Fitting a helical minibinder to a DUF1844 protein

A surface that mixes hydrophobic and charged groups poses a chemical problem: a binder must cover the former without stripping the latter of water and leaving them unpaired. The site on this DUF1844 domain-containing protein, from a Desulfobacteraceae bacterium, combined aromatic, aliphatic and charged side chains on helices with largely polar loops.

Target sequence: MKKDTDGRENGAAKETARPPLPEVNFSSFIFSLSSTALFHLGEIADPQTGEKKQDLPLAKHSIDTLGMLREKTKGNLSREEEKFLESILTELRLRYVKLTK

Starting minibinder, 90 residues: SPSPSIVDKMISFFKKLLKILKKENPDGDPEEKLFSIMKKIKSSPELMEVFLSILSGENSEKAFEKFLKLLESNPEYAEPLRAILEVLTQ

Structure prediction before any mutation:
């Protein structure tokens, strides 16, 4: 009647299978967008030109993209990911507002 | 004021790395080199994980263990890993 599934068909027999790497890709993506925003805020140098210090419309675009990602990912992030994204977004928005006064 | 935010740590890392690159290659283009290094870090999930762990200060011992493993196992990561190490020893 019931099939005799030994639950360990794959897990126990494959000790050579490495666990997947930690989920770093989301934080890496947020870091990349954050770096773009920082370049356009003038906080860090543009690696391509070395001279472009500020482009506030492009900074806002990058920051708004991060804001969109926070909304689209709400409820789906680990606590560490959520803290990172929230801290990033809060800090970048504050810096943007300070520069546009 | 308060302890450094993650954004403060990011800005500090970029500035320190740029300063190092300017000293190492006074006749070169240190901004282009910074971009090249960061592009390598961002294109590798393993490097980005180690970088962010070190940058945040969380699990520093485990982050350094993984740093050393990556350096030992992946010669192509030598440049970005050296850059991370040099900033950390400032």
């Amino acid at each position: 009647m019931k099939k005799d599934t030994d639950g360990r068909e794959n897990g126990a027999a494959k000790e050579t299978a490495r666990p997947p790497l930690p989920e770093v890709n989301f934080s890496s993506f947020i870091f990349s967008l954050s770096s773009t925003a920082l370049f356009h805020l003038g906080e860090i140098a543009d690696p391509q030109t070395g001279e472009k210090k500020q482009d506030l419309p492009l900074a806002k675009h990058s920051i708004d993209t991060l804001g969109m990602l926070r909304e689209k990912t709400k409820g789906n992030l680990s606590r560490e990911e959520e803290k990172f994204l929230e801290s990033i977004l809060t800090e970048l928005r504050l810096r943007y507002v300070k520069l546009t006064k | 004021s308060p302890s450094p935010s993650i954004v403060d740590k990011m800005i500090s890392f970029f500035k320190k790395l740029l300063k190092i690159l300017k000293k190492e290659n006074p006749d070169g283009d240190p901004e282009e080199k910074l971009f090249s290094i960061m592009k390598k870090i961002k294109s590798s999930p393993e490097l980005m994980e180690v970088f962010l762990s070190i940058l945040s200060g969380e699990n520093s011992e485990k982050a350094f263990e993984k740093f050393l493993k990556l350096l030992e196992s992946n010669p192509e990561y030598a440049e970005p890993l050296r850059a991370i190490l040099e900033v950390l020893t400032q």

Every structure and outcome described here was computed, and nothing was measured.

The first variant put aspartate in place of Glu46 and glutamine in place of Glu49, in the binder's third helix. Neither glutamate had a persistent target contact. The pair was predicted to be neutral, and the starting design was retained. The new residues also stayed clear of the target, which probably explained the indifference.

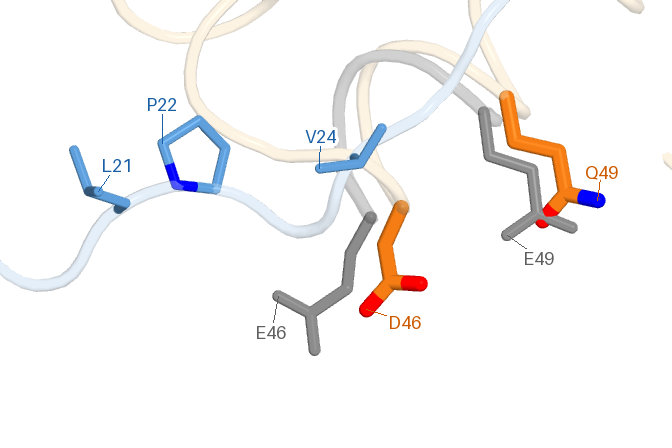
Aspartate at binder position 46 and glutamine at 49, with old side chains gray, new ones orange, and target Leu21, Pro22 and Val24 blue. Each close-up shows one of several predicted models, with close polar atoms joined by dashes; the description keeps to bonds found in a majority of the models.

In the first helix, arginine in place of Val7 was combined with isoleucine in place of Met10. The valine had rested against target Leu38, Ile88, Glu91 and Arg95, the methionine against target Phe31 and Leu38. Predicted to be severely damaging, the variant was dropped. It could not be placed reliably on the target, perhaps because a long, charged arginine suited neither the hydrophobic residues nor the positive charge there.

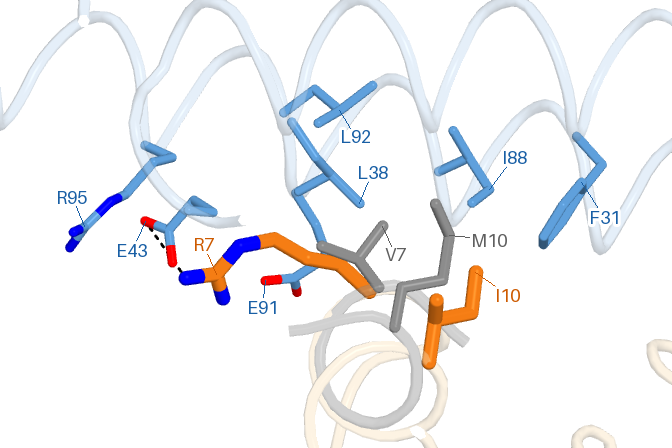
Arginine at binder position 7 and isoleucine at 10, with target Phe31, Leu38, Ile88 and Arg95.

Next came asparagine in place of Asp8, which had formed a salt bridge from the first helix to target Arg95, and aspartate in place of the noncontacting Glu49. This combination was predicted to be deleterious and was discarded. Binder Asn8 hydrogen-bonded to the arginine, while Asp49 made no lasting contact, so lost charge pairing was the likely cost.

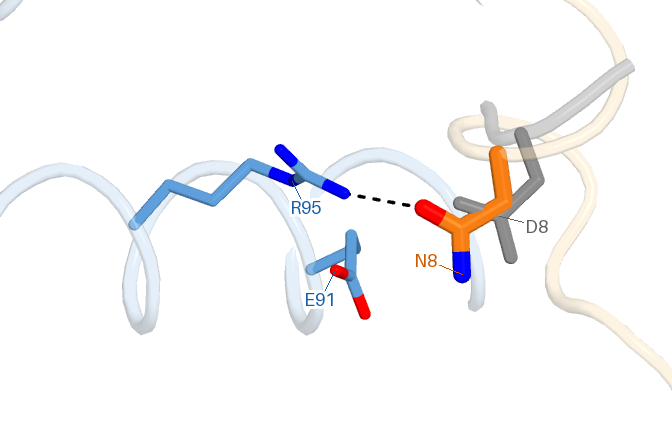
Asparagine in place of binder Asp8, with target Glu91 and Arg95.

Glutamine in place of Leu18 and glycine in place of Ser43 altered the first and second helices, at positions without steady target contacts. The variant was predicted to be beneficial and became the best design so far. Binder Gln18 remained uninvolved, but Gly43 grazed target Pro22 and Glu23. Binder Pro45 gained contact with target Asn25, and binder Met48 with target Ser27. Removing the serine side chain may have allowed a closer approach, although neither substitution was tested alone.

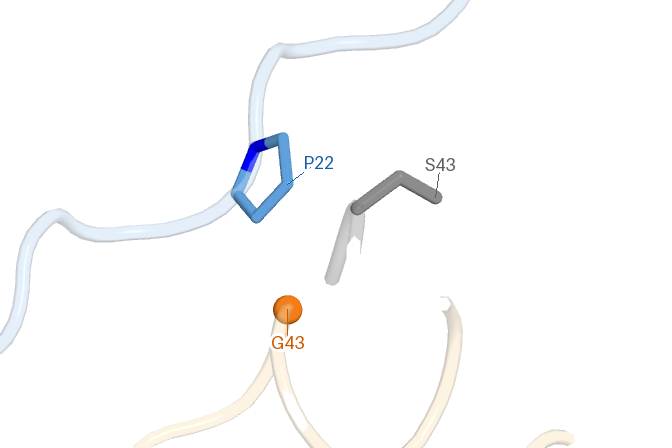
Glycine in place of binder Ser43, with target Pro22.

That design received leucine in place of Gly43, beside target Pro22 and Glu23, and aspartate in place of Glu58, a loop residue then salt-bridged to target Lys83. The effect was predicted to be strongly deleterious, so neither was kept. The leucine brushed only the proline, the salt bridge disappeared, and binder Met48 left target Ser27. Added bulk and an acid too short to reach its partner could both have contributed.

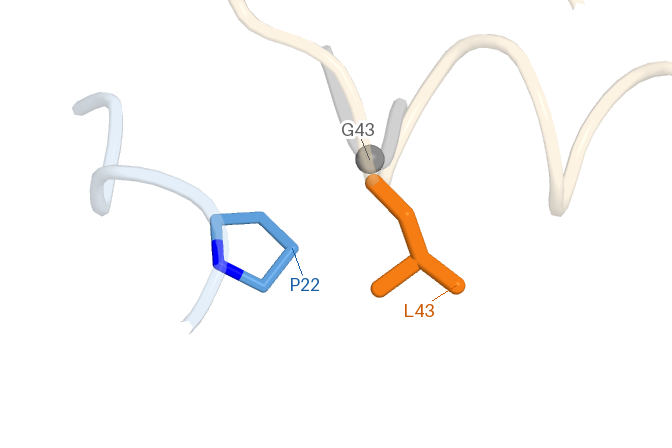
Leucine in place of binder Gly43, with target Pro22.

Another variant carried glutamine in place of Met10, which lay against target Phe31, Leu38 and Ile88, and arginine in place of Glu58, the partner of target Lys83. It was predicted to be highly damaging and was set aside. No dependable binding arrangement emerged. Plausibly, the polar amide disfavored the hydrophobic patch, while the charge reversal turned attraction into repulsion.

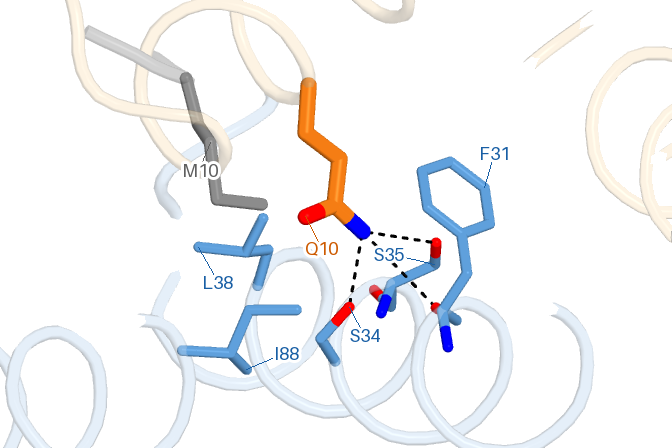
Glutamine in place of binder Met10, with target Phe31, Leu38 and Ile88.

The second helix then received glutamine in place of Glu31 and aspartate in place of Glu32. The former glutamate had contacted target Pro47 and Gly50, while the latter only skimmed that proline. Together they were predicted to be advantageous, and both entered the best design so far. Binder Gln31 settled against target Thr49 and Gly50, binder Asp32 brushed target Gln48, and binder Leu34 reached target Pro47. An uncharged amide may have suited this loop, which carried acidic residues of its own, but the credit belonged to the pair.

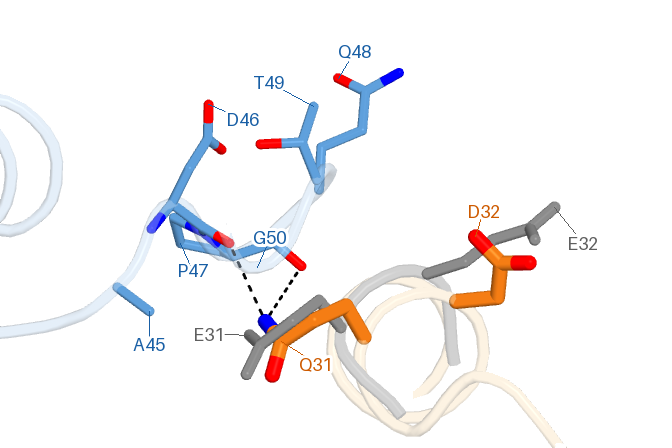
Glutamine at binder position 31 and aspartate at 32, with the target loop from Ala45 to Gly50.

Threonine in place of Gln31 was tried with leucine in place of Pro45, in the third helix. The glutamine had touched target Thr49 and Gly50, the proline target Glu23 and Asn25. This variant was rejected, as it was predicted to be very damaging. Leucine kept the proline's partners, but threonine shifted to target Pro47. Binder Ile11, Leu34 and Met48 lost target Ile44, Pro47 and Ser27, respectively, suggesting a loosening well beyond either substitution.

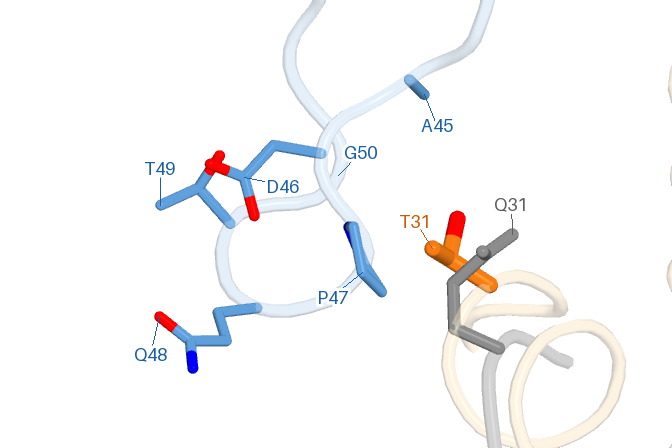
Threonine in place of binder Gln31, with target Pro47, Thr49 and Gly50.

Glutamate in place of Lys15 accompanied histidine in place of Lys42. The first lysine had grazed target Glu43. The other, on the second helix, had lain against target Phe31, with a backbone hydrogen bond to target Ser28 and a hydrogen bond to target Ser32. The pair was predicted to be strongly deleterious and was not retained. Glutamate still grazed the same acid, while histidine touched both serines but lost the phenylalanine and the backbone bond. Those losses, with others at target Thr49 and Ser27, may have outweighed a new contact between binder Met10 and target Ser34.

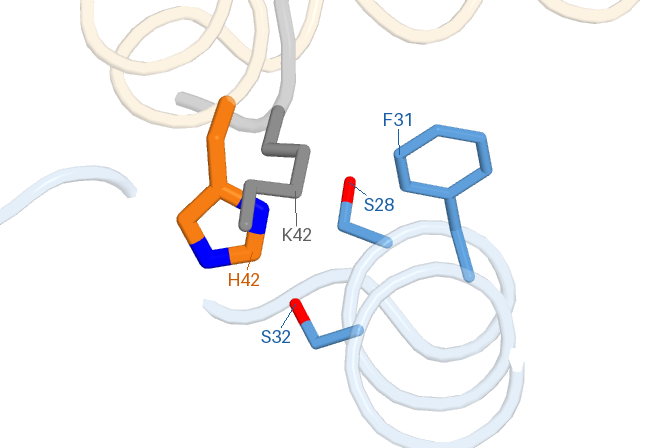
Histidine in place of binder Lys42, with target Ser28, Phe31 and Ser32.

Isoleucine in place of Lys42 and asparagine in place of Pro45 revisited the lysine's contacts with target Ser28, Phe31 and Ser32, and the proline's with target Glu23 and Asn25. Predicted to be beneficial, this variant became the best design so far. Isoleucine gave up target Ser32 but kept the backbone bond and nestled against target Ser28 and Phe31. Asparagine added a backbone hydrogen bond to target Glu23 and a hydrogen bond to target Asn25. The backbones of binder Gly43 and target Glu23 also paired, and binder Phe14 reached target Pro47, although binder Met48 lost target Ser27. Hydrophobic packing and the new polar bonds probably worked together.

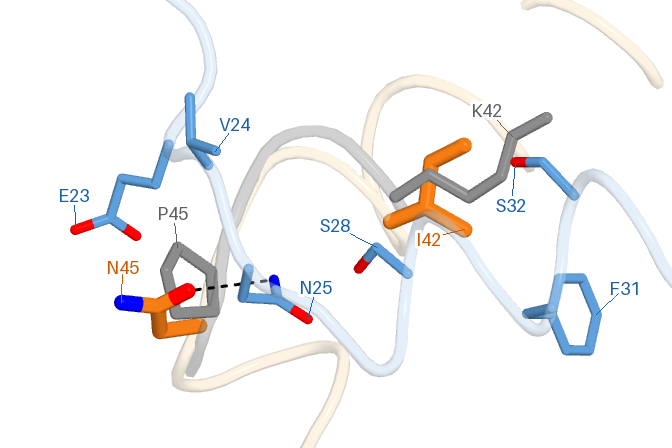
Isoleucine at binder position 42 and asparagine at 45, with target Glu23, Asn25, Ser28 and Phe31.

Near the binder's amino terminus came threonine in place of Ser5, which touched target Glu91, and leucine in place of Val7, which touched target Leu38, Ile88, Glu91 and Arg95. They were predicted to be tolerated, without gain, and were not adopted. Threonine kept the serine's contact, and leucine exchanged target Arg95 for Leu92, while binder Met10 lost target Leu38 and Ile88. Packing seemed merely to have been redistributed.

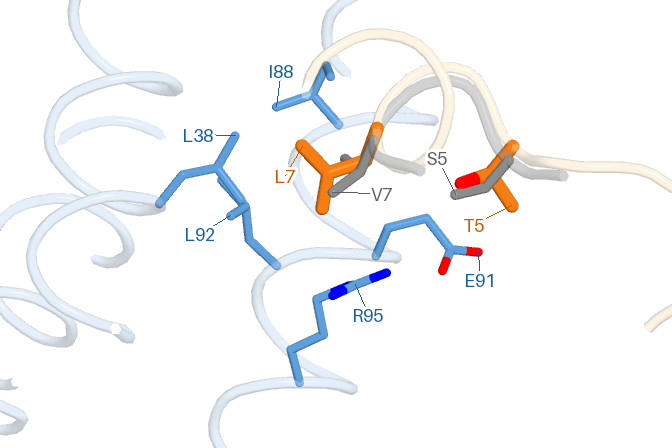
Threonine at binder position 5 and leucine at 7, with target Leu38, Ile88, Glu91 and Leu92.

Alanine in place of Ile6 was paired with valine in place of Leu34. The isoleucine, in the first helix, had covered target Phe84 and Ser87, and the leucine target Pro47. The variant was predicted to be severely deleterious and was abandoned. Alanine only brushed the serine, valine had no steady partner, and the binder shifted, shedding further contacts with target Ile88, Pro47 and Thr49. One or both smaller side chains apparently left too little hydrophobic support.

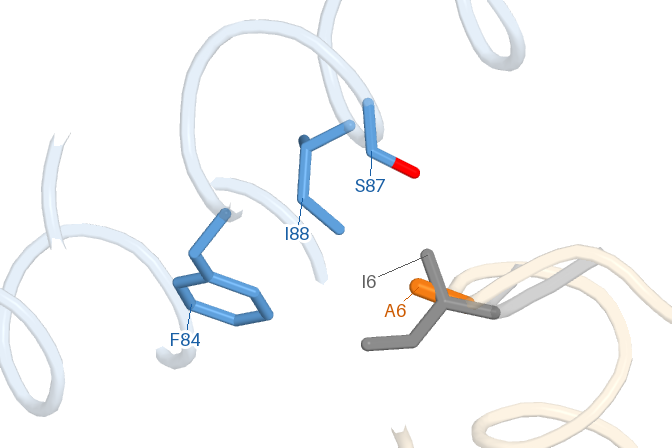
Alanine in place of binder Ile6, with target Phe84, Ser87 and Ile88.

A further variant had glutamate in place of Asp8, the salt-bridge partner of target Arg95, and proline in place of Gln31, which met target Thr49 and Gly50. It was predicted to be damaging and went no further. Proline preserved those contacts, but binder Glu8 lost the bridge and lay near the like charge of target Glu91. The acid's length thus seemed to matter, though proline might also have strained its helix.

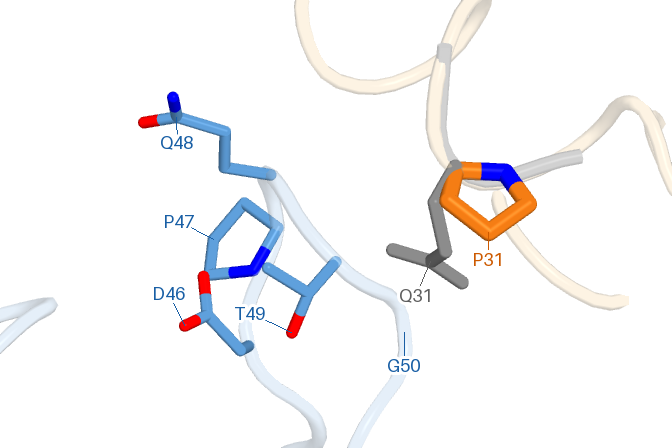
Proline in place of binder Gln31, with target Pro47, Thr49 and Gly50.

Glutamate in place of Lys15 and valine in place of Leu34 then appeared together. The lysine by now lay near the like charge of target Lys52, and the leucine against target Pro47. The combination was predicted to be neutral, leaving the best design so far unchanged. Glutamate lightly touched target Glu43 and Lys52, binder Val34 and Phe14 lost the proline, and binder Phe35 lost target Gln48. Relief of repulsion may have offset the lost packing. The result also cast suspicion on binder His42 and Ala6, these substitutions' earlier companions, although the contexts differed.

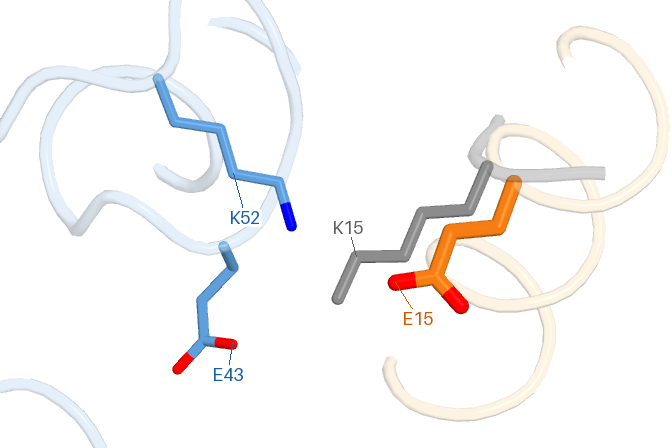
Glutamate in place of binder Lys15, with target Glu43 and Lys52.

Methionine in place of Leu34, beside target Pro47, was tested with arginine in place of Leu52, which met target Phe84 from the third helix. Predicted to be tolerated but no better, they were not carried forward. Methionine only grazed the proline, whereas arginine kept the phenylalanine and added target Ser27 and Glu80. Gains here and elsewhere may have been cancelled by losses, including the salt bridge from binder Glu58 to target Lys83.

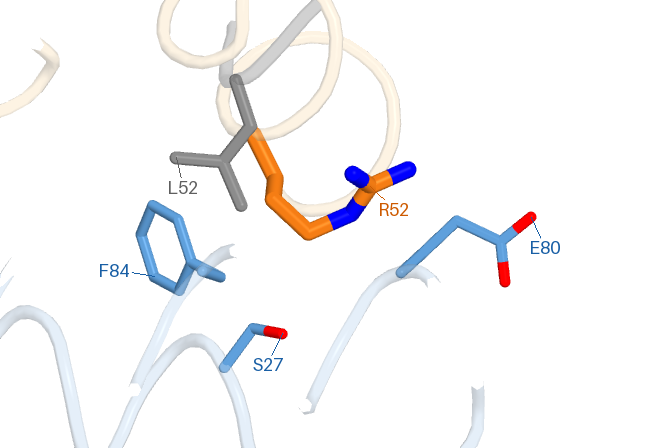
Arginine in place of binder Leu52, with target Ser27, Glu80 and Phe84.

The third helix also received tyrosine in place of Glu46, which skimmed target Glu23, and isoleucine in place of Met48, which rested on target Ser28 and Phe31. The result was predicted to be highly damaging, and both were discarded. Isoleucine kept the same partners, while tyrosine lay against target Pro22 and hydrogen-bonded to the backbone of target Pro20. The binder shifted, however, losing contacts with target Ile88, Pro47 and Thr49. Local gains seemed to have come at the expense of the overall fit.

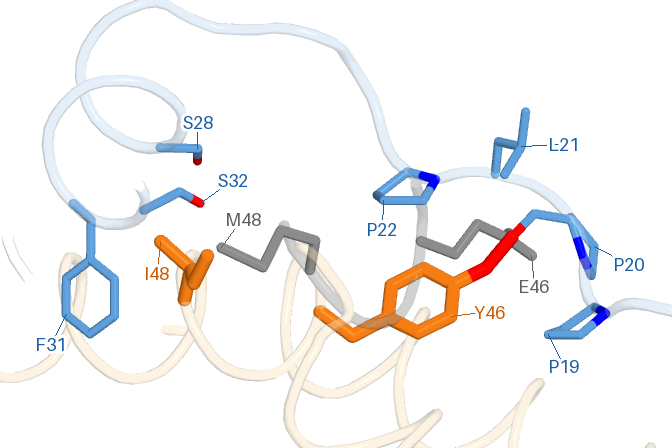
Tyrosine at binder position 46 and isoleucine at 48, with the old binder overlaid on the new pose beside target Pro20, Pro22, Ser28 and Phe31.

Leucine in place of Phe14 was combined with glutamate in place of Asn45. From the first helix, the phenylalanine had spanned target Phe31, Ser35, Ile44 and Pro47, while the asparagine had bonded to target Glu23 and Asn25. The pair was predicted to be strongly deleterious and was not kept. The binder's position was too uncertain to assign contacts. Losing the broad ring, placing an acid beside the target glutamate, or both could have been responsible.

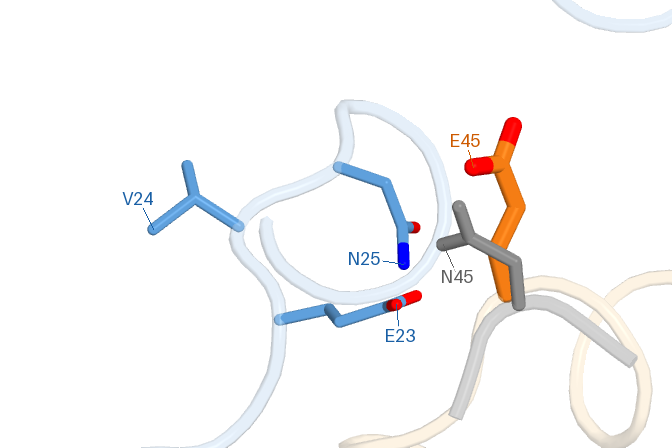
Glutamate in place of binder Asn45, with target Glu23, Val24 and Asn25.

The best design overall carried Gln18, Gln31, Asp32, Ile42, Gly43 and Asn45. Together these substitutions were predicted to be highly advantageous relative to the start, and the interface was modelled with confidence.

Final sequence: SPSPSIVDKMISFFKKLQKILKKENPDGDPQDKLFSIMKKIIGSNELMEVFLSILSGENSEKAFEKFLKLLESNPEYAEPLRAILEVLTQ

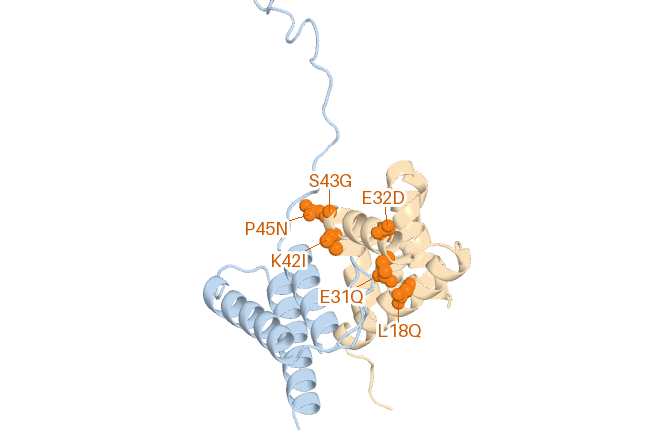
The whole final complex, with the target pale blue, the binder pale orange, and side chains that differ from the start as orange spheres.

The predictions favored a hydrophobic first-helix face, with Ile6 against target Phe84, valine or leucine at position 7 against target Leu38 and Ile88, and binder Met10 and Phe14 against target Phe31. Binder Met38, Ile42, Met48 and Phe51 gathered around that same ring. At the edges, they favored salt bridges from binder Asp8 to target Arg95 and from binder Glu58 to target Lys83. The target's loops were best matched by uncharged binder residues: Gln31 beside target Thr49 and Gly50, and tiny Gly43 with hydrogen-bonding Asn45 beside target Glu23 and Asn25.

Because substitutions came in pairs, individual preferences remained inferences. Within that limit, the predictions argued against charged or polar groups at binder positions 7 and 10, smaller side chains at 6 and 14, threonine or proline at 31, histidine at 42, bulk at 43, leucine or glutamate at 45, and changes in the length or charge of the bridging acids. They also disfavored new peripheral contacts that came with a shift of the rest of the binder.